# Reshaping a nanobody against a bacterial DUF4913 protein

A leucine near the C terminus of the target, a bacterial DUF4913 domain-containing protein, sat in a loop between prolines and offered a nonpolar surface for a binder to close around. Nearby lay a contrasting, partly helical stretch in which aromatic and acidic side chains alternated. The starting nanobody (VHH) spanned both.

Target sequence: MNDWGDDEPGIDAEPFDVDDEPASPRERREPGSIFGVDLGELTSDLVAVSFQKAIRKQVTAVVSQAVEQAVTDALDEDVLDDLRIRVETAADDAVAQQLAAIDDAPEPEETDPPLYYGSVDEFVREYLIGAYRRRIDGQQRVWAAAWWEYDEAVIRLDALWRAWEKLRQDPSTGMSVWWRDHADHHMGVLFSPDGPFAGVKETDENRNKKGEPLPYTAPPEGLFPDERETAA

Starting nanobody: DVQLQASGGGSVQAGGSLRLSCVASQNIIIFYLMGWYRQVPGSQRERVALIRNGNKAYAGSVEGRFTISRDNAKNSIYLQMNNLKPEDSAVYYCRAGRGDGYWGQGTQVTVSS

Folding the sequences together gives this model.
């Protein structure tokens, strides 16, 4: 029985976990039509993220070229290694400060957007078990319908939900990052026969057929209150 | 390995109160879900009360009468049982951790009519 499958893409050119917080959505002179658009109406922070990346690239190129020219011309070999470290640090700091200064920033994002799901339980019930379908046979993959009885599972699924809430805001790579870096990782651990659900009862309630949602049993009422309502 | 020790059981008349305590041998901050279960002879253990990160859930038969609480500084959880009824008579167990988790020894609660 060889079900090593679908969950083990062998290769990861690991994407860096880029900080997706936009520095600031700001009006800009160069593309006036882009900055004339109310960034609140444009979906979330797409424009701000793209602008920040573009500015970062341009600043880095200028700084790198100037620094390499000066270093090549000025210093001996022993000092070059030390200077390289210092310049890289200073350049990183200067780029961060330059981006902040250029972006005469509006107020920082006060809050993340409202939660789409009010709790990890709602996320599991309404999204995850239908989106991440795998056959659970109790041998190659294990899963507990009452996942909330397992501390590690609750911690991982809560983290997966929070990551989903943040990453769904990035229309370019957010969901790709969520699937590759969060969902595939945590679900792989959870399904492992020697993982957090090892020893789950070998009953039909903890198994499914191909194509069916993951098994699910509701937690006791009150264990996962709706966090959208507690803000009131 | 965590040792859980439950105490505070005893005999009371219907309408009385008891407070159960469960003390862990190690720091309980690592456990997200803790709770109390009970078992009468010949039956499976049944869930009575759960606590997760300050959120509490109760079996319907005890809601409004029982209160679970957790004190990480004392490595303890508690069950305040008020207005006890004869059907609350059982051995009470505390639990921490995942499904097969850590269980305490039981403490007997007997409620006489």
């Amino acid at each position: 029985m060889n079900d090593w499958g679908d969950d083990e893409p062998g290769i990861d050119a690991e994407p860096f976990d880029v900080d997706d917080e936009p520095a600031s959505p700001r009006e800009r002179r160069e593309p006036g039509s882009i900055f004339g658009v109310d960034l609140g109406e444009l979906t979330s922070d797409l424009v701000a993220v793209s602008f920040q990346k573009a500015i970062r690239k341009q600043v880095t190129a200028v700084v790198s070229q100037a620094v390499e020219q000066a270093v090549t011309d000025a210093l001996d070999e022993d000092v070059l290694d030390d200077l390289r470290i210092r310049v890289e640090t200073a350049a990183d700091d200067a780029v961060a400060q330059q981006l902040a200064a250029i972006d005469d920033a509006p107020e920082p994002e006060e809050t993340d957007p409202p939660l789409y799901y009010g709790s990890v339980d709602e996320f599991v019930r309404e999204y995850l078990i239908g989106a991440y379908r795998r056959r659970i046979d109790g041998q190659q993959r294990v899963w507990a319908a009452a996942w909330w009885e397992y501390d590690e599972a609750v911690i991982r699924l809560d983290a997966l939900w929070r990551a989903w809430e943040k990453l769904r805001q990035d229309p370019s790579t957010g969901m790709s990052v969520w699937w590759r870096d969060h969902a595939d990782h945590h679900m792989g651990v959870l399904f492992s026969p020697d993982g957090p659900f090892a020893g789950v009862k070998e009953t039909d309630e903890n198994r499914n057929k191909k194509g069916e949602p993951l098994p699910y049993t509701a937690p006791p009422e009150g264990l996962f209150p709706d966090e959208r309502e507690t803000a009131a | 390995d965590v040792q859980l020790q439950a105490s505070g059981g005893g005999s009371v008349q219907a309408g009385g109160s008891l407070r159960l305590s469960c003390v862990a041998s190690q720091n309980i901050i690592i456990f997200y879900l803790m709770g109390w279960y009970r078992q009468v002879p010949g039956s499976q253990r049944e869930r009575v009360a759960l606590i997760r990160n300050g959120n509490k859930a109760y079996a319907g038969s005890v809601e409004g009468r029982f209160t679970i609480s957790r004190d990480n500084a004392k490595n303890s959880i508690y069950l305040q049982m008020n207005n006890l009824k004869p059907e609350d008579s059982a051995v009470y167990y505390c639990r921490a951790g995942r499904g097969d988790g850590y269980w305490g020894q039981g403490t007997q609660v007997t409620v006489s009519s």

All structures and outcomes described here came from computation, and none was measured in the laboratory. Residues are numbered sequentially along each chain, not by an antibody scheme, so any number above 113 belongs to the target.

That leucine was Leu223. The nanobody's CDR2 residues Leu50, Arg52, Asn55 and Ala57 gathered around it, also reaching Pro220, Phe224 and Pro225. CDR1 made backbone hydrogen bonds to the target's Asp151, CDR3 lay against Glu149 and Tyr150, and framework Arg47 rested on Trp148 while forming a salt bridge with Glu149. Each mutant was built from, and compared with, the best design at that point, called the parent.

## Leucine 33 to tyrosine

Swapping leucine 33 to tyrosine in CDR1 was predicted to impair binding severely. Leu33 had packed against the target's Glu149 and Leu223, its backbone hydrogen-bonded to Asp151. The mutant could not be placed reliably on the target, perhaps because a rigid ring was too large for this space.

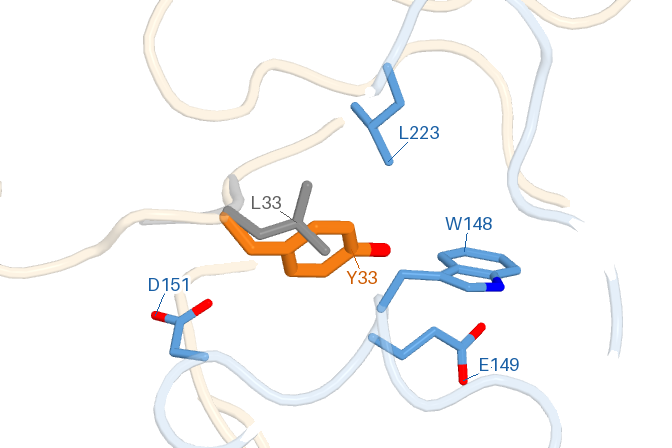
Leucine 33 (gray) to tyrosine (orange), overlaid on the parent's pose, with target Trp148, Glu149, Asp151 and Leu223 in blue. Only one of the repeated predictions is pictured each time, with dashes for its possible hydrogen bonds; the discussion ignores those that don't recur across predictions.

## Leucine 50 to glutamine, glycine 97 to serine, arginine 98 to glutamate and glycine 99 to serine

Together, these swaps left predicted binding about the same and were not kept. Gln50 only grazed the target loop on which leucine had packed. In CDR3, Ser97 stayed peripheral, Ser99 lost the backbone bond to Glu149, and Glu98 exchanged packing on Tyr150 for a hydrogen bond to the Asp151 backbone, close to that residue's like charge. The Arg47 salt bridge also broke as the nanobody shifted. The contacts did not explain why these losses cost so little.

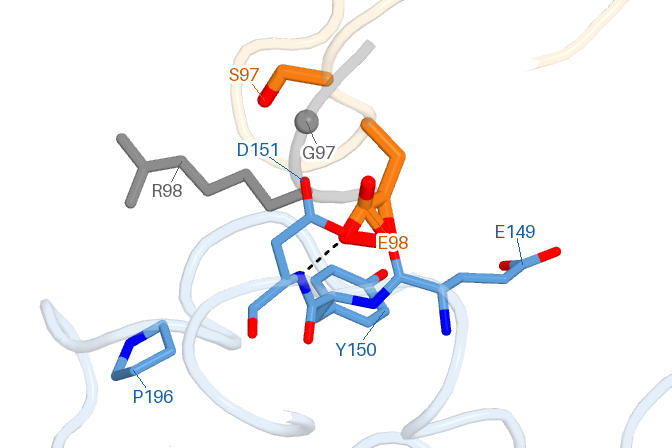
Arginine 98 to glutamate and glycine 97 to serine, beside target Glu149, Tyr150 and Asp151.

## Arginine 98 to alanine

Trimming arginine 98 to alanine made no appreciable difference to predicted binding, and the parent stood. Ala98 still packed on the target's Tyr150, suggesting that arginine's length and charge were dispensable, even near acidic residues.

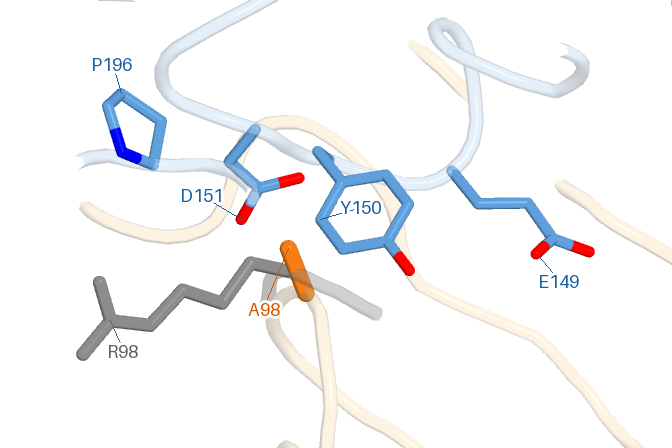
Arginine 98 to alanine, with target Glu149, Tyr150, Asp151 and Pro196.

## Phenylalanine 31 to leucine, tyrosine 32 to leucine, arginine 52 to proline and glycine 99 to lysine

This combination was predicted to impair binding greatly. In the parent, Phe31 had brushed the target's Asp151, Tyr32 had engaged Asp151 and Ile155, Arg52 had covered Leu223 and Phe224, and Gly99 had bonded to the Glu149 backbone. No dependable pose emerged for the mutant. Proline may have distorted CDR2, but no single swap could be blamed.

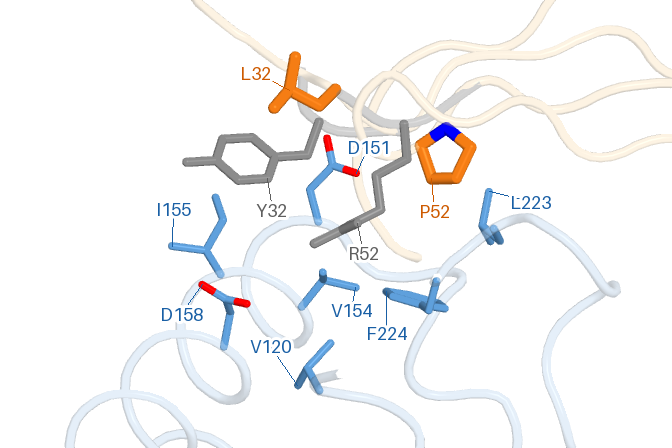
Tyrosine 32 to leucine and arginine 52 to proline, overlaid on the parent's pose near target Asp151, Ile155, Leu223 and Phe224.

## Leucine 50 to tyrosine

Predicted binding held steady on changing leucine 50 to tyrosine, so leucine stayed. The ring kept contact with the target's Pro220, traded Leu223 for Trp148 and hydrogen-bonded to Glu149. In the shifted pose, the nanobody's Tyr37 and Gly97 also gained hydrogen bonds. Such bonds replace ones made to water, which may explain why they brought no net gain.

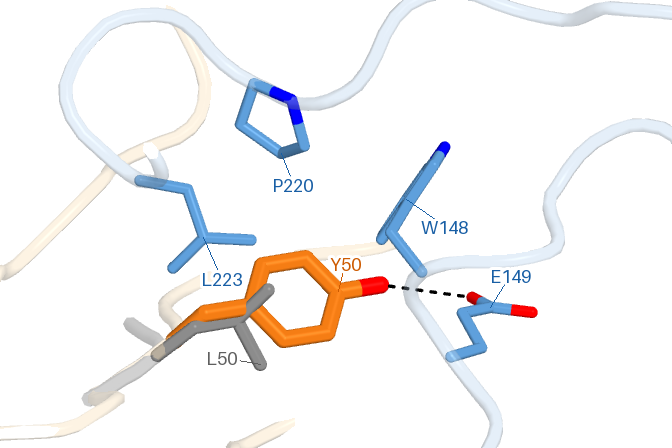
Leucine 50 to tyrosine, among target Trp148, Glu149, Pro220 and Leu223.

## Isoleucine 30 to valine

Shortening isoleucine 30 to valine was neutral for predicted binding and was set aside. Although the pose moved, either residue only skimmed the target's Asp151, so the missing methyl group probably had little to do at the interface.

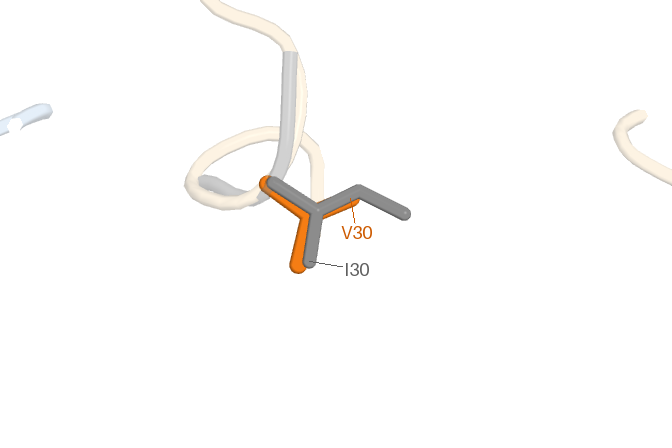
Isoleucine 30 to valine, with the parent overlaid on the new pose and no target residue near enough to draw.

## Glycine 99 to methionine

The swap of glycine 99 to methionine was predicted neither to improve nor to impair binding, and glycine remained. Met99 gave up the backbone hydrogen bond to the target's Glu149 but packed against Glu149 and Tyr150, while the nanobody's Tyr32 and Arg52 gained contacts. Gains and losses may have cancelled.

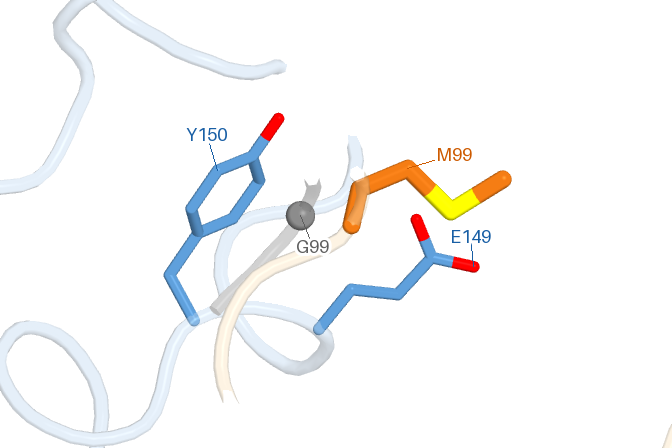
Glycine 99 to methionine beside target Glu149 and Tyr150, with the parent overlaid on the new pose.

## Tyrosine 32 to valine

Changing tyrosine 32 to valine in CDR1 was predicted to improve binding, and this mutant became the parent. Tyrosine had packed on the target's Ile155. Valine packed on Asp151, Val154 and Ile155 and preserved the backbone hydrogen bond to Asp151. Its compact, branched shape apparently fitted the helix better than a long ring did. The nanobody's Arg52 also gained a hydrogen bond to the Leu223 backbone, although that bond had appeared in neutral mutants too.

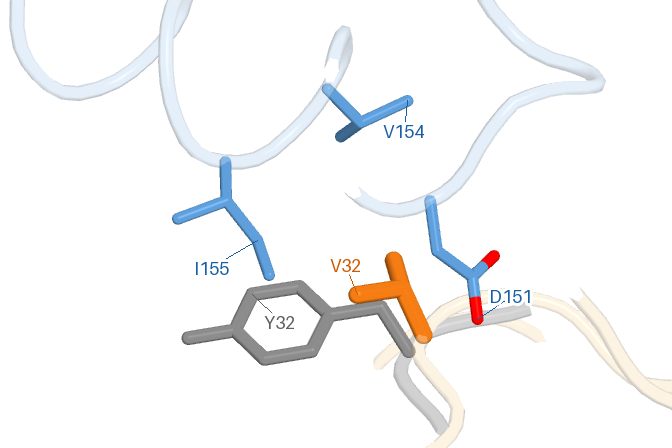
Tyrosine 32 to valine, against target Asp151, Val154 and Ile155.

## Glycine 99 to histidine

On the new parent, glycine 99 to histidine left predicted binding essentially unchanged and was not adopted. Gly99 now only brushed the target's Tyr150. Histidine restored the backbone bond to Glu149 and packed on Glu149 and Tyr150, yet these added contacts gave no evident advantage.

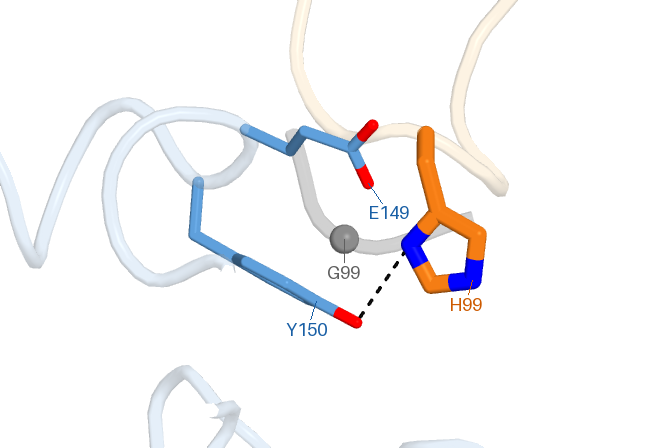
Glycine 99 to histidine near target Glu149 and Tyr150, with the parent overlaid on the new pose.

## Methionine 34 to alanine, lysine 56 to alanine, arginine 98 to leucine and glycine 99 to histidine

As a group, these swaps were predicted to improve binding, and all were carried forward. Arg98 had only grazed the target's Asp151, whereas Leu98 packed on Trp148 and Glu149. His99 bonded to the Glu149 backbone and lay against Tyr150. Before and after, position 34 had no stable target contact and position 56 merely skirted the Leu223 loop.

The shift cost the Arg47 salt bridge, the Leu33 bond to Asp151 and the Leu50 packing on Pro220. Because histidine alone had been neutral, nonpolar leucine against the tryptophan ring was a plausible source of the gain, but no mutant separated it from its companions.

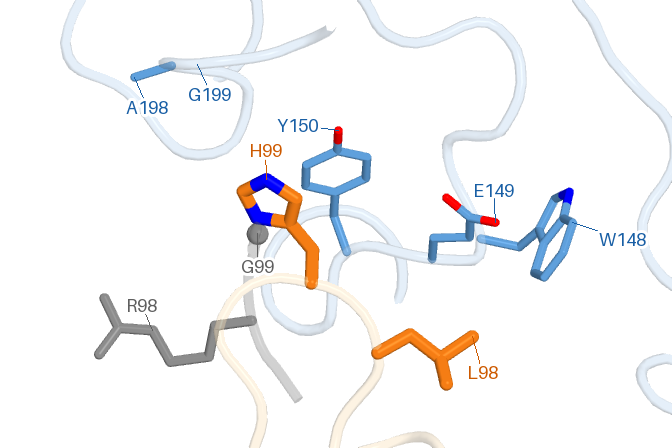
Glycine 99 to histidine and arginine 98 to leucine, with target Trp148, Glu149 and Tyr150.

## Phenylalanine 31 to tyrosine, asparagine 55 to leucine, alanine 57 to serine and leucine 98 to glutamine

A large impairment of binding was predicted for this set. Tyr31 gained packing on the target's Asp151, and Ser57 exchanged Pro220 for a hydrogen bond to the Glu221 backbone. However, positions 55 and 33 both lost their packing on Leu223, and Gln98 let go of Trp148. The lost nonpolar contact may have outweighed the gains, which included a restored Arg47 salt bridge, though the swaps were not tested separately.

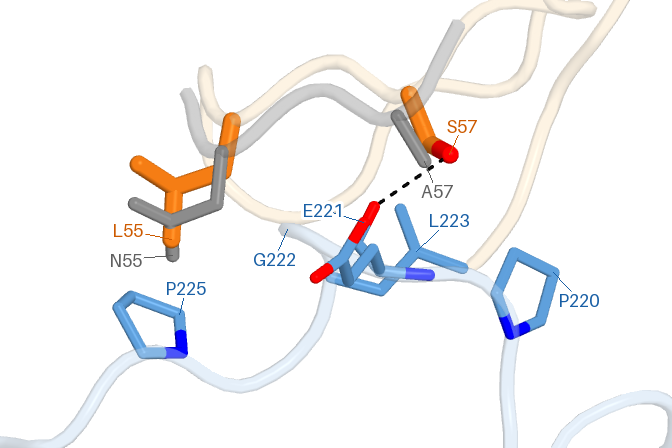
Asparagine 55 to leucine and alanine 57 to serine, along target Pro220, Glu221, Leu223 and Pro225.

## Arginine 52 to valine

Swapping arginine 52 to valine in CDR2 was predicted to impair binding. Valine still packed on the target's Leu223 and Phe224, but its side chain could not hydrogen-bond to the Leu223 backbone. The pose shifted, and the nanobody's Leu33 left Trp148 and Leu223 for Asp151.

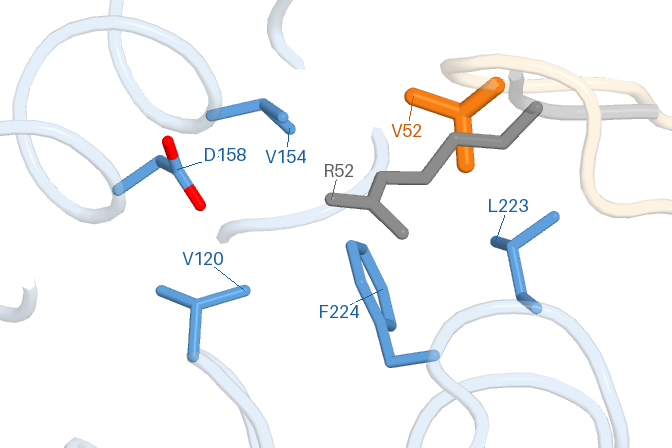
Arginine 52 to valine, near target Val154, Asp158, Leu223 and Phe224.

## Arginine 52 to asparagine

With arginine 52 changed to asparagine, predicted binding was again impaired, and arginine stayed. Asn52 kept the hydrogen bond and packing with the target's Leu223 but lost Phe224. The nanobody's Leu33 again left Trp148, although the Arg47 salt bridge returned. Taken with valine, this suggested that arginine served by combining a hydrogen bond donor with enough length to pack on Phe224.

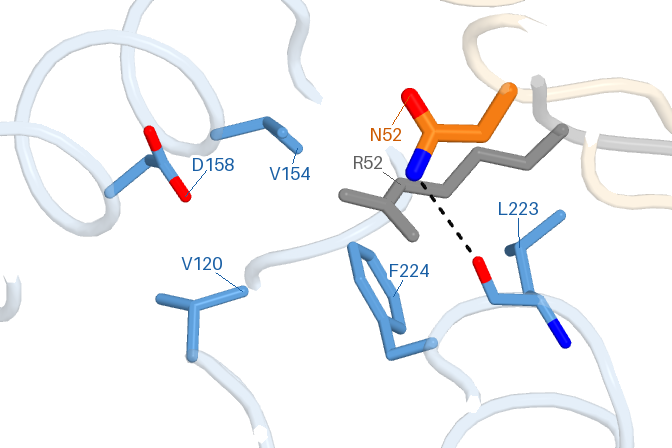
Arginine 52 to asparagine, near target Val154, Asp158, Leu223 and Phe224.

## Leucine 33 to valine

Reducing leucine 33 to valine had little effect on predicted binding, and the parent was retained. Leu33 had packed on the target's Trp148 and Leu223, which the shorter valine scarcely reached. The position seemed to tolerate a smaller side chain more readily than it had tolerated tyrosine in the starting design.

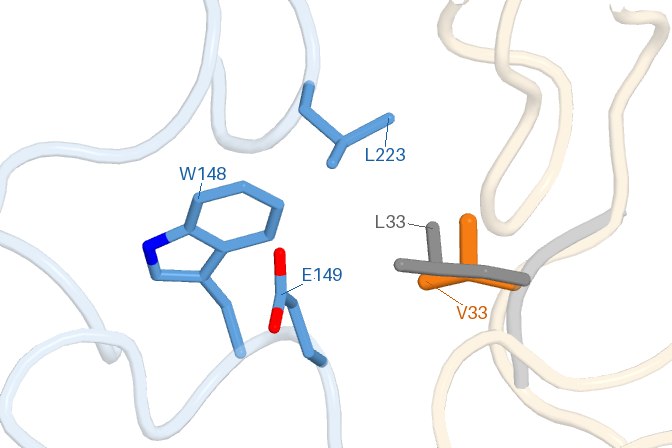
Leucine 33 to valine, with target Trp148, Glu149 and Leu223.

## Leucine 33 to isoleucine

The swap of leucine 33 to isoleucine was predicted to improve binding and was kept. Ile33 held on to the target's Trp148 while releasing Leu223, and the nanobody's Arg47 regained its salt bridge with Glu149. That bridge had also returned in poorer mutants, so it was no guarantee of improvement. Isoleucine, branched like valine but a carbon longer, may have allowed the bridge while still reaching the tryptophan.

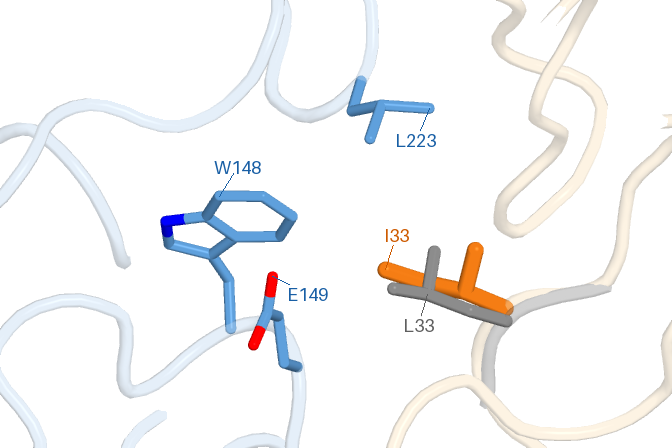
Leucine 33 to isoleucine, with target Trp148, Glu149 and Leu223.

## The accumulated swaps

The isoleucine mutant was the best design overall, differing from the start at Val32, Ile33, Ala34, Ala56, Leu98 and His99. Together these swaps were predicted to improve binding greatly, although the modelled interface carried only moderate confidence.

Final nanobody: DVQLQASGGGSVQAGGSLRLSCVASQNIIIFVIAGWYRQVPGSQRERVALIRNGNAAYAGSVEGRFTISRDNAKNSIYLQMNNLKPEDSAVYYCRAGLHDGYWGQGTQVTVSS

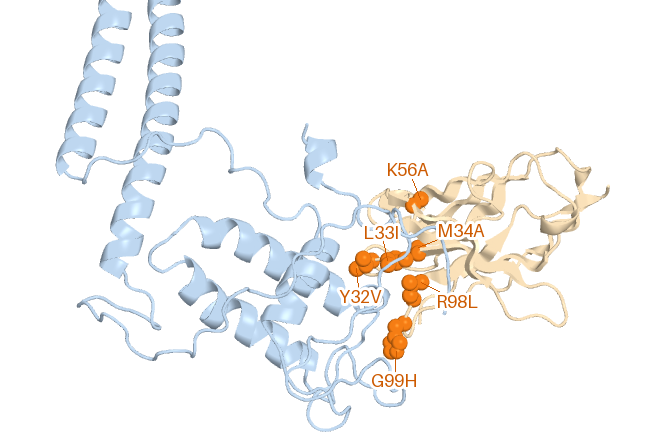
The final complex, with the target pale blue, the nanobody pale orange and the side chains that differ from the start as orange spheres.

## What this target wanted from a binder

In CDR1, the predictions favored branched aliphatic side chains: valine at 32 against the target's Asp151, Val154 and Ile155, and isoleucine at 33 against Trp148. In CDR2, they favored arginine at 52, able both to bond to the Leu223 backbone and to pack on Phe224, with Leu50, Asn55 and Ala57 completing the enclosure of Leu223. In CDR3, Leu98 and His99 covered Trp148 through Tyr150, though they were favored only as part of a group. Framework Arg47 supplied the countercharge to Glu149.

The predictions argued against tyrosine at 33, shorter replacements for Arg52, and combined swaps that loosened packing on Leu223 and Trp148. Extra hydrogen bonds did not reliably help, nor did a positive charge at 98. Despite its acidic residues, the site appeared chiefly to reward closely fitted nonpolar side chains, supported by well-placed polar contacts.